# A nanobody interface with sporulation initiation phosphotransferase B

The target was sporulation initiation phosphotransferase B from Planococcaceae.

Target sequence: MDKPMTVAQSLRHARHDFLNDLQLIKMNLDLGRLQEAQVLIRSYAEASMHASRLADIGLPLTEEWLLTVNWRFPGFNFQVECQAVTAPTHLDGEFQRFLEDFVELAKQQLSPYQVFDCKILLKSDKAFFEIMISCSENWPDLKLVETDGFTVRKECSEDNTMIVVRARMEG

Starting nanobody, numbered sequentially along the chain: QLQLVESGGGLVQAGGSLRLSCTASGSLGFSGWFRQGPGKEREFVAYINSSGSRRWYADSVKGRFTISRDNAKNTLYLQMNSLKSEDTAVYYCAANAEDDYDNVVWGKGTRVTVSS

Folding the sequences together gives this model.
């Protein structure tokens, strides 16, 4: 069922995505929608910059999870923003397991044609590291499990669920 | 030559939901939905890449519309929720064949009317 992606599989997915993104830009240019084409180009450049920042914070398992999740779980559309400069690297495996468990639970709420749009924001300061997950769905019954390494806070509103995973940076 | 047929259009009241389908005669590469409202230019609605790993939406539909695909059925979907009168338009799918990067084809469209 679920098996790790090989490097070749990941590169094939990334190449196909890149070519399709170029076609979207070309389509907007062909339709005379220059401002939309410019927005797409800037969005791609920003996504690449966030991927570079993510690689630098020392969470290789979490990084791999974030880079591949949209290929592994087509019912989700994650957009990742990395504002963190450091992370508590000893918690990498625990962050990765939390994210996997979250998606496995959330996908049980999917109808067959539904796709969840989610944003993931990573932040850090001297004291804390946070992973913030925002989804434009209301999931009051989603039960998320804390570990000893971090706390989890969930806030639901009529049309949004915010999940905050917070860990101390401690050396 | 790749052929696209849209379906699922109709009359719906504001606040309602509707699901559009686009069935292709072959394997789809990149795919998207566009719409043209009365007296307006055709505008971009949503895009999905061939694997389904990336999706992009026009600001006017973010949070309300969801694009998806079923590659086993060569079908593209657009789930439209919380419909507004300004969503009234003819909706078109557009796609390339999986192995034909440079040749985008269009469907003939399906009409969506949102009444108050």
């Amino acid at each position: 069922m679920d098996k790790p992606m090989t490097v070749a599989q990941s590169l094939r997915h990334a190449r196909h995505d890149f070519l399709n993104d170029l076609q979207l830009i070309k389509m907007n240019l062909d339709l005379g929608r220059l401002q939309e084409a410019q927005v797409l180009i800037r969005s791609y450049a920003e996504a690449s910059m966030h991927a570079s920042r993510l690689a630098d914070i020392g969470l290789p398992l979490t990084e791999e999870w974030l880079l591949t999740v949209n290929w592994r779980f087509p019912g989700f559309n994650f957009q990742v923003e990395c504002q963190a400069v450091t992370a508590p690297t000893h918690l990498d495996g625990e962050f990765q397991r939390f994210l996997e468990d979250f998606v496995e639970l959330a996908k049980q709420q999917l109808s067959p044609y539904q796709v969840f749009d989610c944003k993931i924001l990573l932040k850090s300061d001297k004291a804390f590291f946070e992973i913030m997950i925002s989804c434009s769905e209301n999931w009051p019954d989603l039960k998320l499990v804390e570990t000893d390494g971090f706390t989890v806070r969930k806030e639901c509103s009529e049309d949004n669920t915010m999940i905050v995973v917070r860990a101390r940076m401690e050396g | 030559q790749l052929q696209l047929v849209e379906s699922g259009g109709g009359l719906v009241q504001a606040g309602g939901s509707l699901r559009l389908s686009c069935t292709a005669s072959g394997s789809l590469g990149f795919s998207g939905w566009f719409r043209q409202g009365p007296g307006k230019e055709r505008e971009f609605v949503a895009y999905i890449n061939s694997s389904g790993s990336r999706r992009w939406y026009a600001d006017s539909v973010k949070g309300r519309f969801t694009i998806s695909r079923d590659n086993a059925k060569n079908t593209l979907y657009l789930q439209m929720n919380s419909l507004k009168s300004e969503d009234t338009a003819v909706y078109y799918c557009a796609a390339n064949a999986e192995d034909d990067y440079d040749n985008v084809v269009w469907g003939k469209g399906t009409r969506v009317t949102v009444s108050s």

All structures were computed rather than measured, so every effect on binding should be read as a prediction.

## The binder's CDR loops

The first variant carried F30Q, in CDR1, and modeled binding dropped. The replacement exchanged an aromatic ring for a polar amide. Neither this variant nor the starting sequence could be placed reliably on the target, so contacts could not explain the loss. The starting sequence remained the working design.

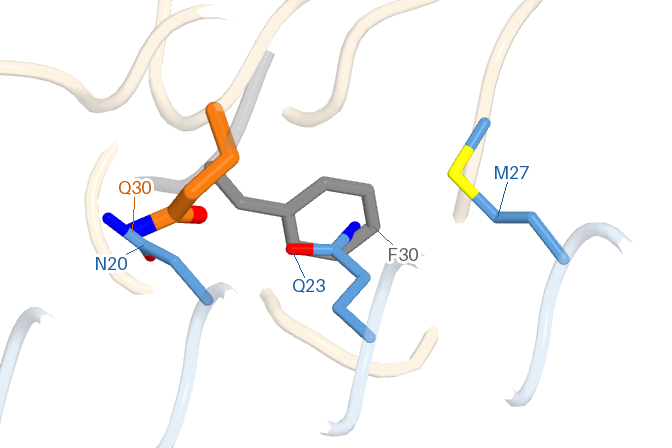
F30Q is shown with the old side chain in gray, the new one in orange, and target Asn20, Gln23 and Met27 in blue. Here and below, any dashes link polar atoms that lie close in one sampled model; the description keeps to bonds found in a majority of the models.

N96Y, at the start of CDR3, was predicted to leave binding about the same. While the working design had no dependable placement, the variant set Tyr96 against the target's helical Met27, with a hydrogen bond to target Asp30. These plausible contacts brought no clear advantage, and Asn96 was retained.

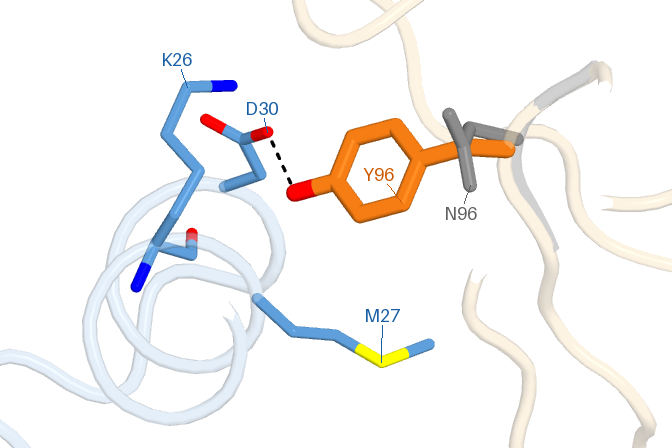
N96Y is shown near target Lys26, Met27 and Asp30, with the old binder laid onto the new pose.

F30Y+G52H, spanning CDR1 and CDR2, amounted to a non-event for predicted binding. Tyr30 rested on target Gln23 and Leu24, both helical, and His52 lay against Pro74 in a target loop. There were no reliable earlier contacts for comparison, and the separate effects of the replacements were unknown. Neither was kept.

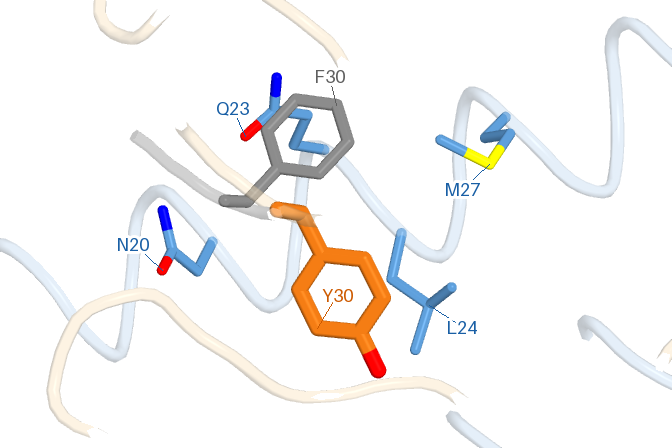
F30Y is shown with target Asn20, Gln23, Leu24 and Met27.

The R55Q+Y101Q variant showed reduced binding in the model. It gave up a positive charge in CDR2 and an aromatic ring in CDR3. Its position on the target was as uncertain as that of the working design, so the loss could not be traced to a contact or to either replacement. Both were discarded.

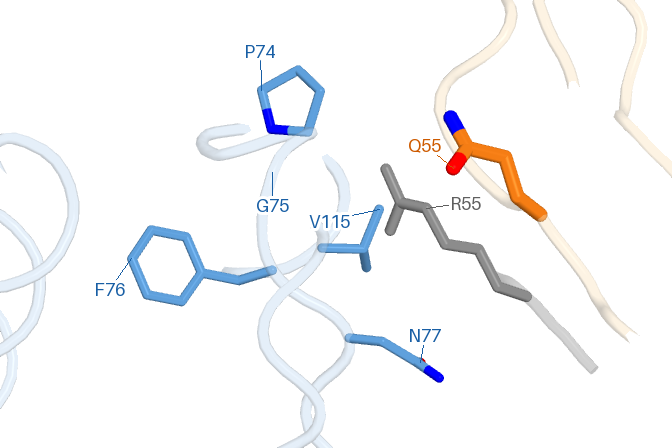
R55Q is shown with target Pro74, Gly75, Phe76, Asn77 and Val115.

Calculations indicated that Y47R, at the leading edge of CDR2, disfavored complex formation. A flexible, charged side chain took the place of a flat phenol ring, but with no trustworthy arrangement before or after, the structural cause stayed open. The working design kept Tyr47.

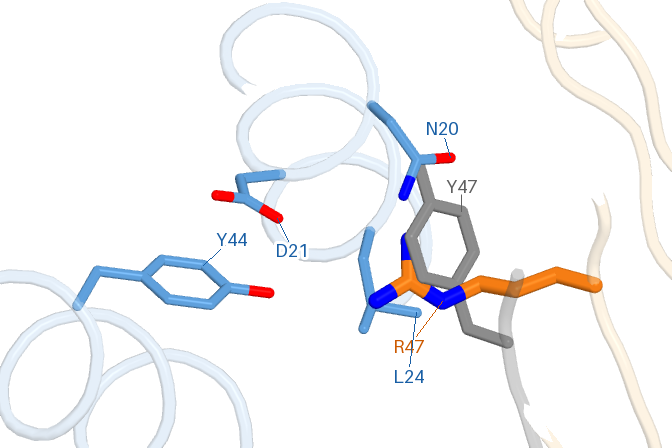
Y47R is shown with target Asn20, Asp21, Leu24 and Tyr44.

Y47S+V104Q left predicted binding essentially unchanged. The small Ser47 only grazed target Leu24, while Gln104 in CDR3 leaned on target Met27. Matching a working design that had no settled placement was weak evidence that either original side chain was dispensable. The pair was not carried forward.

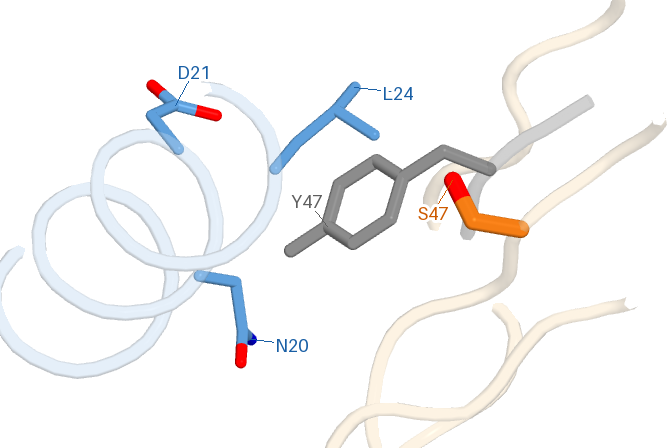
Y47S is shown with target Asn20, Asp21 and Leu24.

## CDR2 against target Pro74 and Leu40

With G52Q+W56Y, modeled binding rose sharply. Where the complex had been poorly defined, Gln52 now packed against target Pro74 and Tyr56 against the helical Leu40. Glutamine offers methylene groups that can cover a proline ring, and it restricts the backbone more than glycine does, but this variant alone could not apportion the credit. It became the working design.

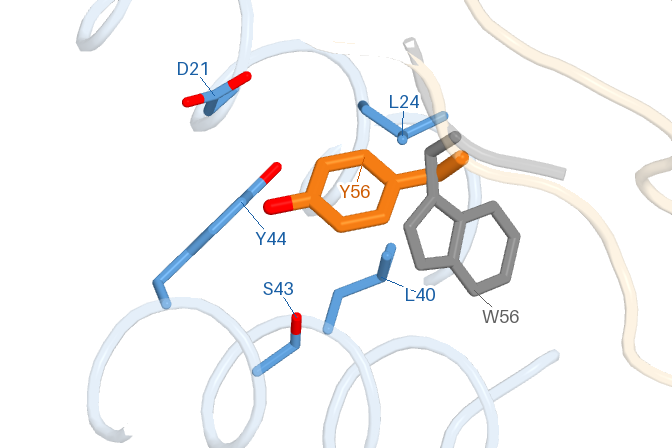
W56Y is shown with target Asp21, Leu24, Leu40, Ser43 and Tyr44.

Y56W, which restored the original tryptophan, was predicted to strengthen binding. Both rings lay against target Leu40, and the broader indole probably covered this hydrophobic surface better. The variant became the working design. Since it differed from the start only by G52Q, the preceding gain could be assigned to Gln52. His52 had also reached Pro74, without benefit in the company of F30Y, so merely touching the proline was apparently not enough.

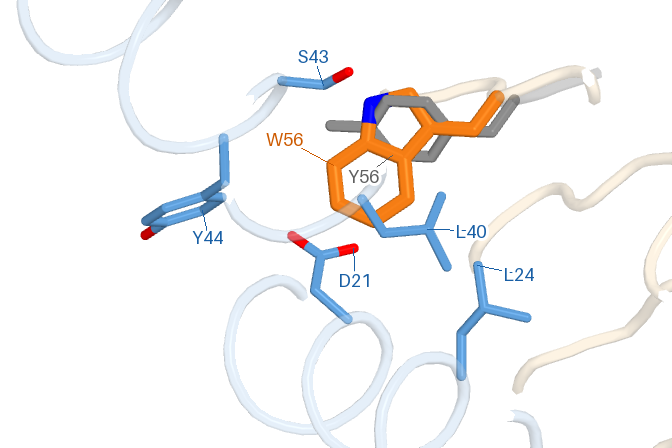
Y56W is shown with target Asp21, Leu24, Leu40, Ser43 and Tyr44.

## The polar surface around target Asp17 and Asp21

S50D+R55D was a heavy loss for predicted binding. Ser50 had hydrogen-bonded to target Asn20, while Arg55 had bonded to the backbone of target Pro74 and packed against Asn77 and Val115. In the variant, Asp50 sat close to target Asp17, and Asp55, although hydrogen-bonded to Asn77, approached target Asp117. Repulsion between like charges was a likely cause, though neither replacement was tested alone. Other contacts also rearranged, with Gln52 leaving target Pro74, and the pair was rejected.

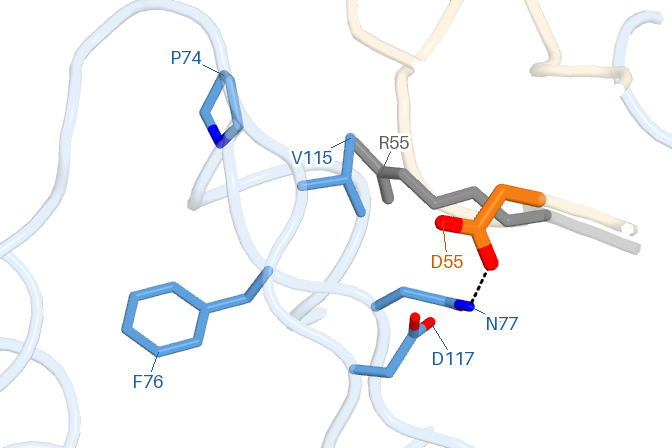
R55D is shown with target Pro74, Phe76, Asn77, Val115 and Asp117.

The S53L variant showed greatly reduced binding in the model. Ser53, in CDR2, had nestled against target Asn70 and Trp71, hydrogen-bonding to Asp17 and Trp71 and, through its backbone, to Asn70. With leucine, the binder no longer had a reliable placement. The site appeared to need a small polar group, whereas leucine is bulkier and has no hydroxyl. Ser53 stayed.

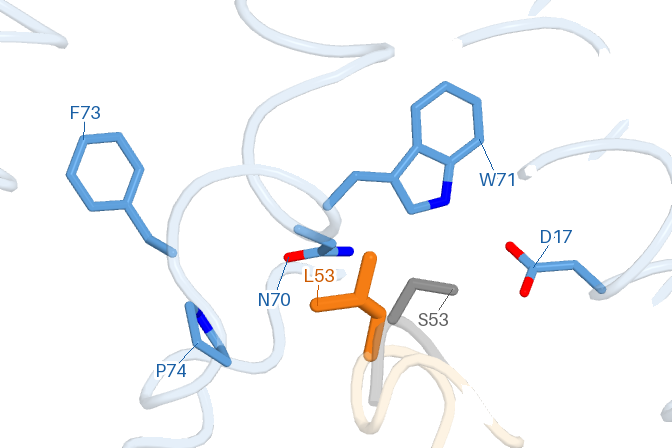
S53L is shown with target Asp17, Asn70, Trp71, Phe73 and Pro74.

Calculations indicated that R54Y, at the next CDR2 position, disfavored the complex. Arg54 had formed a salt bridge with target Asp21 and packed against both that residue and Tyr44. Tyr54 instead made a hydrogen bond to target Ser43. This neutral interaction probably could not make up for the lost charge pairing and packing, and Arg54 was retained.

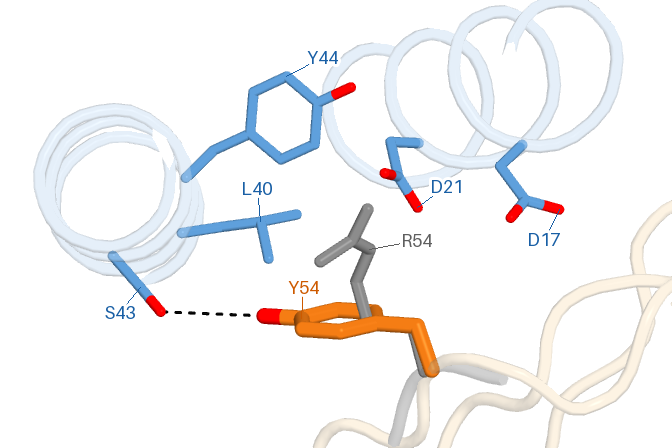
R54Y is shown with target Asp17, Asp21, Leu40, Ser43 and Tyr44.

## The target helix from Asn20 to Leu24

N96S strengthened predicted binding. Asn96 had made no persistent contact with the target, and Ser96 only brushed target Gln23, so direct contact explained little. Elsewhere in CDR3, however, the backbone of binder Asp100 gained a hydrogen bond to Gln23. The smaller residue may have let the loop settle against the helix, a benefit not seen with bulky tyrosine in the starting sequence. Ser96 joined Gln52 in the working design.

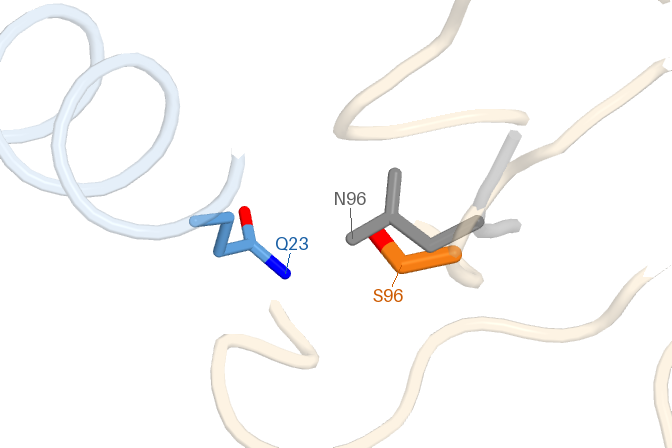
N96S is shown with target Gln23.

When Y47I was tried, modeled binding fell steeply. In the working design, Tyr47 lay across target Asn20 and Leu24 and hydrogen-bonded to both the side chain and the backbone of Asp21. The isoleucine variant could not be positioned with confidence. Hydrophobic bulk alone seemed a poor substitute for a flat ring tipped with a hydroxyl, and Tyr47 was kept.

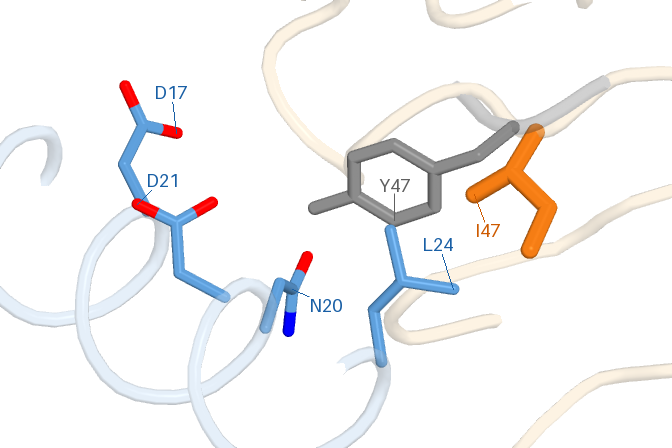
Y47I is shown with target Asp17, Asn20, Asp21 and Leu24.

## The target's Pro74 loop and the helical face at Asn20

Q52G, a return to the starting residue, was predicted to weaken binding. Gln52 had packed against target Pro74, which glycine scarcely reached. The result supported the value of glutamine even with Ser96 present, whether it acted through packing, a less flexible CDR2, or both. Gln52 remained in the working design.

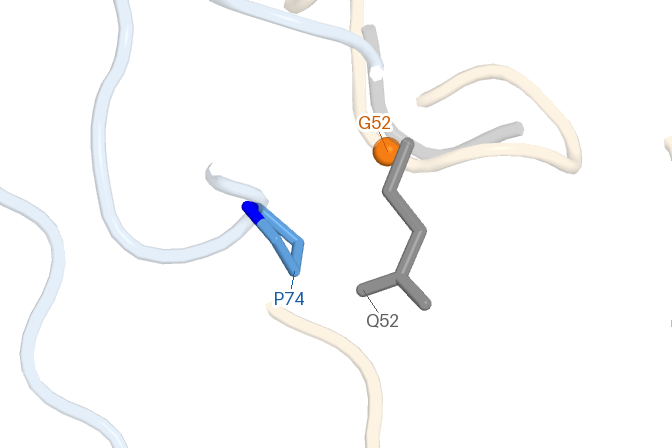
Q52G is shown with target Pro74.

Y47R, now made alongside Gln52 and Ser96, was a large loss for computed binding. In place of tyrosine's ring packing and hydrogen bonds, Arg47 formed a salt bridge with target Asp21 and a hydrogen bond to Asn20, while still touching Leu24. Although this looked attractive locally, the whole binder shifted.

Binder Arg19 left target Tyr113, binder Glu43 lost its salt bridge to target Arg33, and binder Asn49 no longer packed against target Asn20. New contacts from binder Arg54, Arg55 and Tyr57 evidently did not compensate. Tyrosine probably helped set the orientation of the binder, and it was retained.

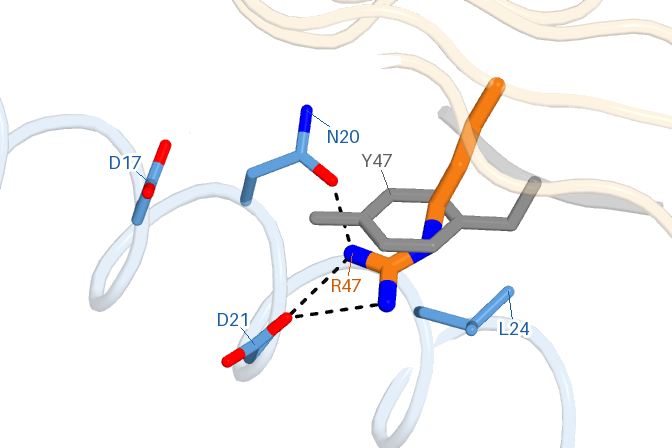
Y47R is shown with target Asp17, Asn20, Asp21 and Leu24.

The G29E+R54W variant showed much weaker predicted binding. In CDR1, Glu29 turned glycine's glancing contact with target Asn20 into a hydrogen bond. Trp54, however, hardly met target Asp21, losing arginine's salt bridge and its packing against Tyr44. Contacts from CDR3 to target Gln23 also rearranged, at the expense of the Asp100 backbone bond. Loss of the salt bridge was a cause consistent with R54Y, but a contribution from Glu29 could not be excluded. Neither replacement was kept.

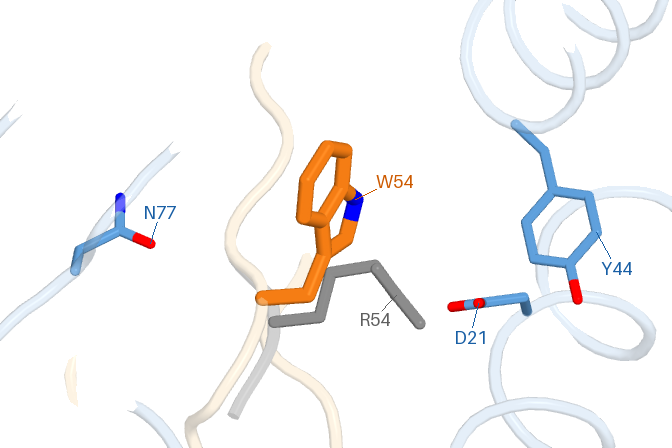
R54W is shown with target Asp21, Tyr44 and Asn77.

Calculations indicated that N49S, in CDR2, was roughly neutral toward complex formation. Like asparagine, serine hydrogen-bonded to target Asp17 and packed against Asn20, which probably explained the tolerance. Nearby, binder Arg54 gained contact with target Asp17 and binder Arg55 bonded to the backbone of target Phe76, while binder Ser53 lost its backbone bond to target Asn70. The working design kept Asn49.

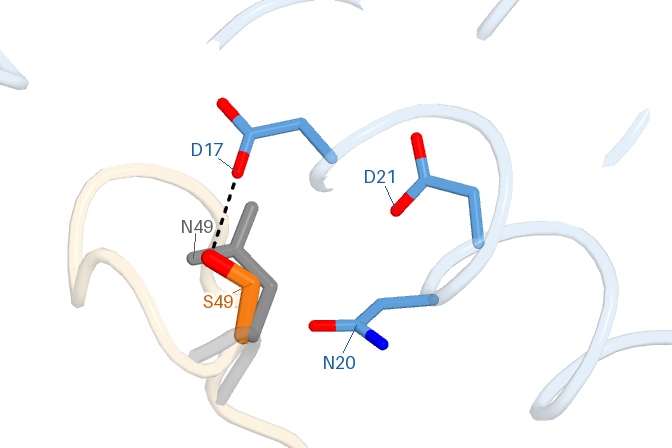
N49S is shown with target Asp17, Asn20 and Asp21.

## The interface as a whole

The best design of the series carried G52Q+N96S. Its predicted binding was far better than that of the starting sequence, and its interface was modeled with moderate confidence.

Final sequence: QLQLVESGGGLVQAGGSLRLSCTASGSLGFSGWFRQGPGKEREFVAYINSSQSRRWYADSVKGRFTISRDNAKNTLYLQMNSLKSEDTAVYYCAASAEDDYDNVVWGKGTRVTVSS

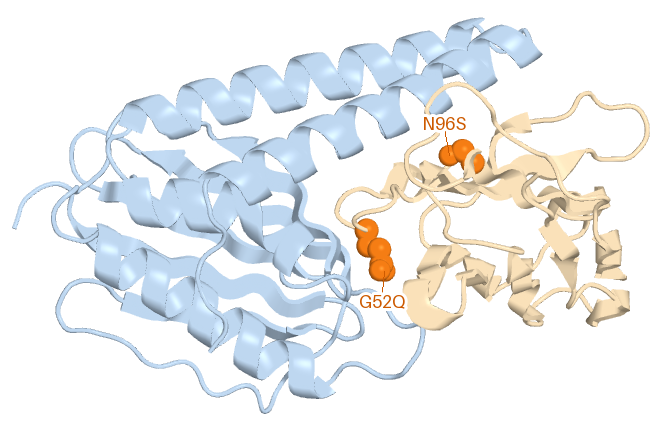
The final complex is shown with the target in pale blue, the binder in pale orange, and the G52Q and N96S side chains as orange spheres.

The predictions favored a binder whose CDR2 region matched the polar surface around target Asp17, Asn20 and Asp21. The preferred side chains were tyrosine at 47 for combined packing and hydrogen bonding, a small hydroxyl at 53 beside target Asn70 and Trp71, and arginine at 54 opposite target Asp21. Position 49 accepted either asparagine or serine. Around this core, the models favored glutamine at 52 against target Pro74 and tryptophan at 56 against target Leu24, Leu40 and Tyr44. Serine was preferred at 96, probably for its influence on CDR3.

Binder Phe30, Phe34, Phe44, Tyr101, Val104 and Trp106 covered the largely hydrophobic helical surface formed by target Leu19, Gln23, Leu24, Met27 and Leu31, although their individual roles were less well tested.

The predictions argued against placing acidic residues at 50 and 55 together, near target aspartates, and against leucine at 53, aromatic rings at 54, glycine at 52 and glutamine at 30. They also disfavored isoleucine or arginine at 47, where even a new salt bridge did not offset the loss of tyrosine.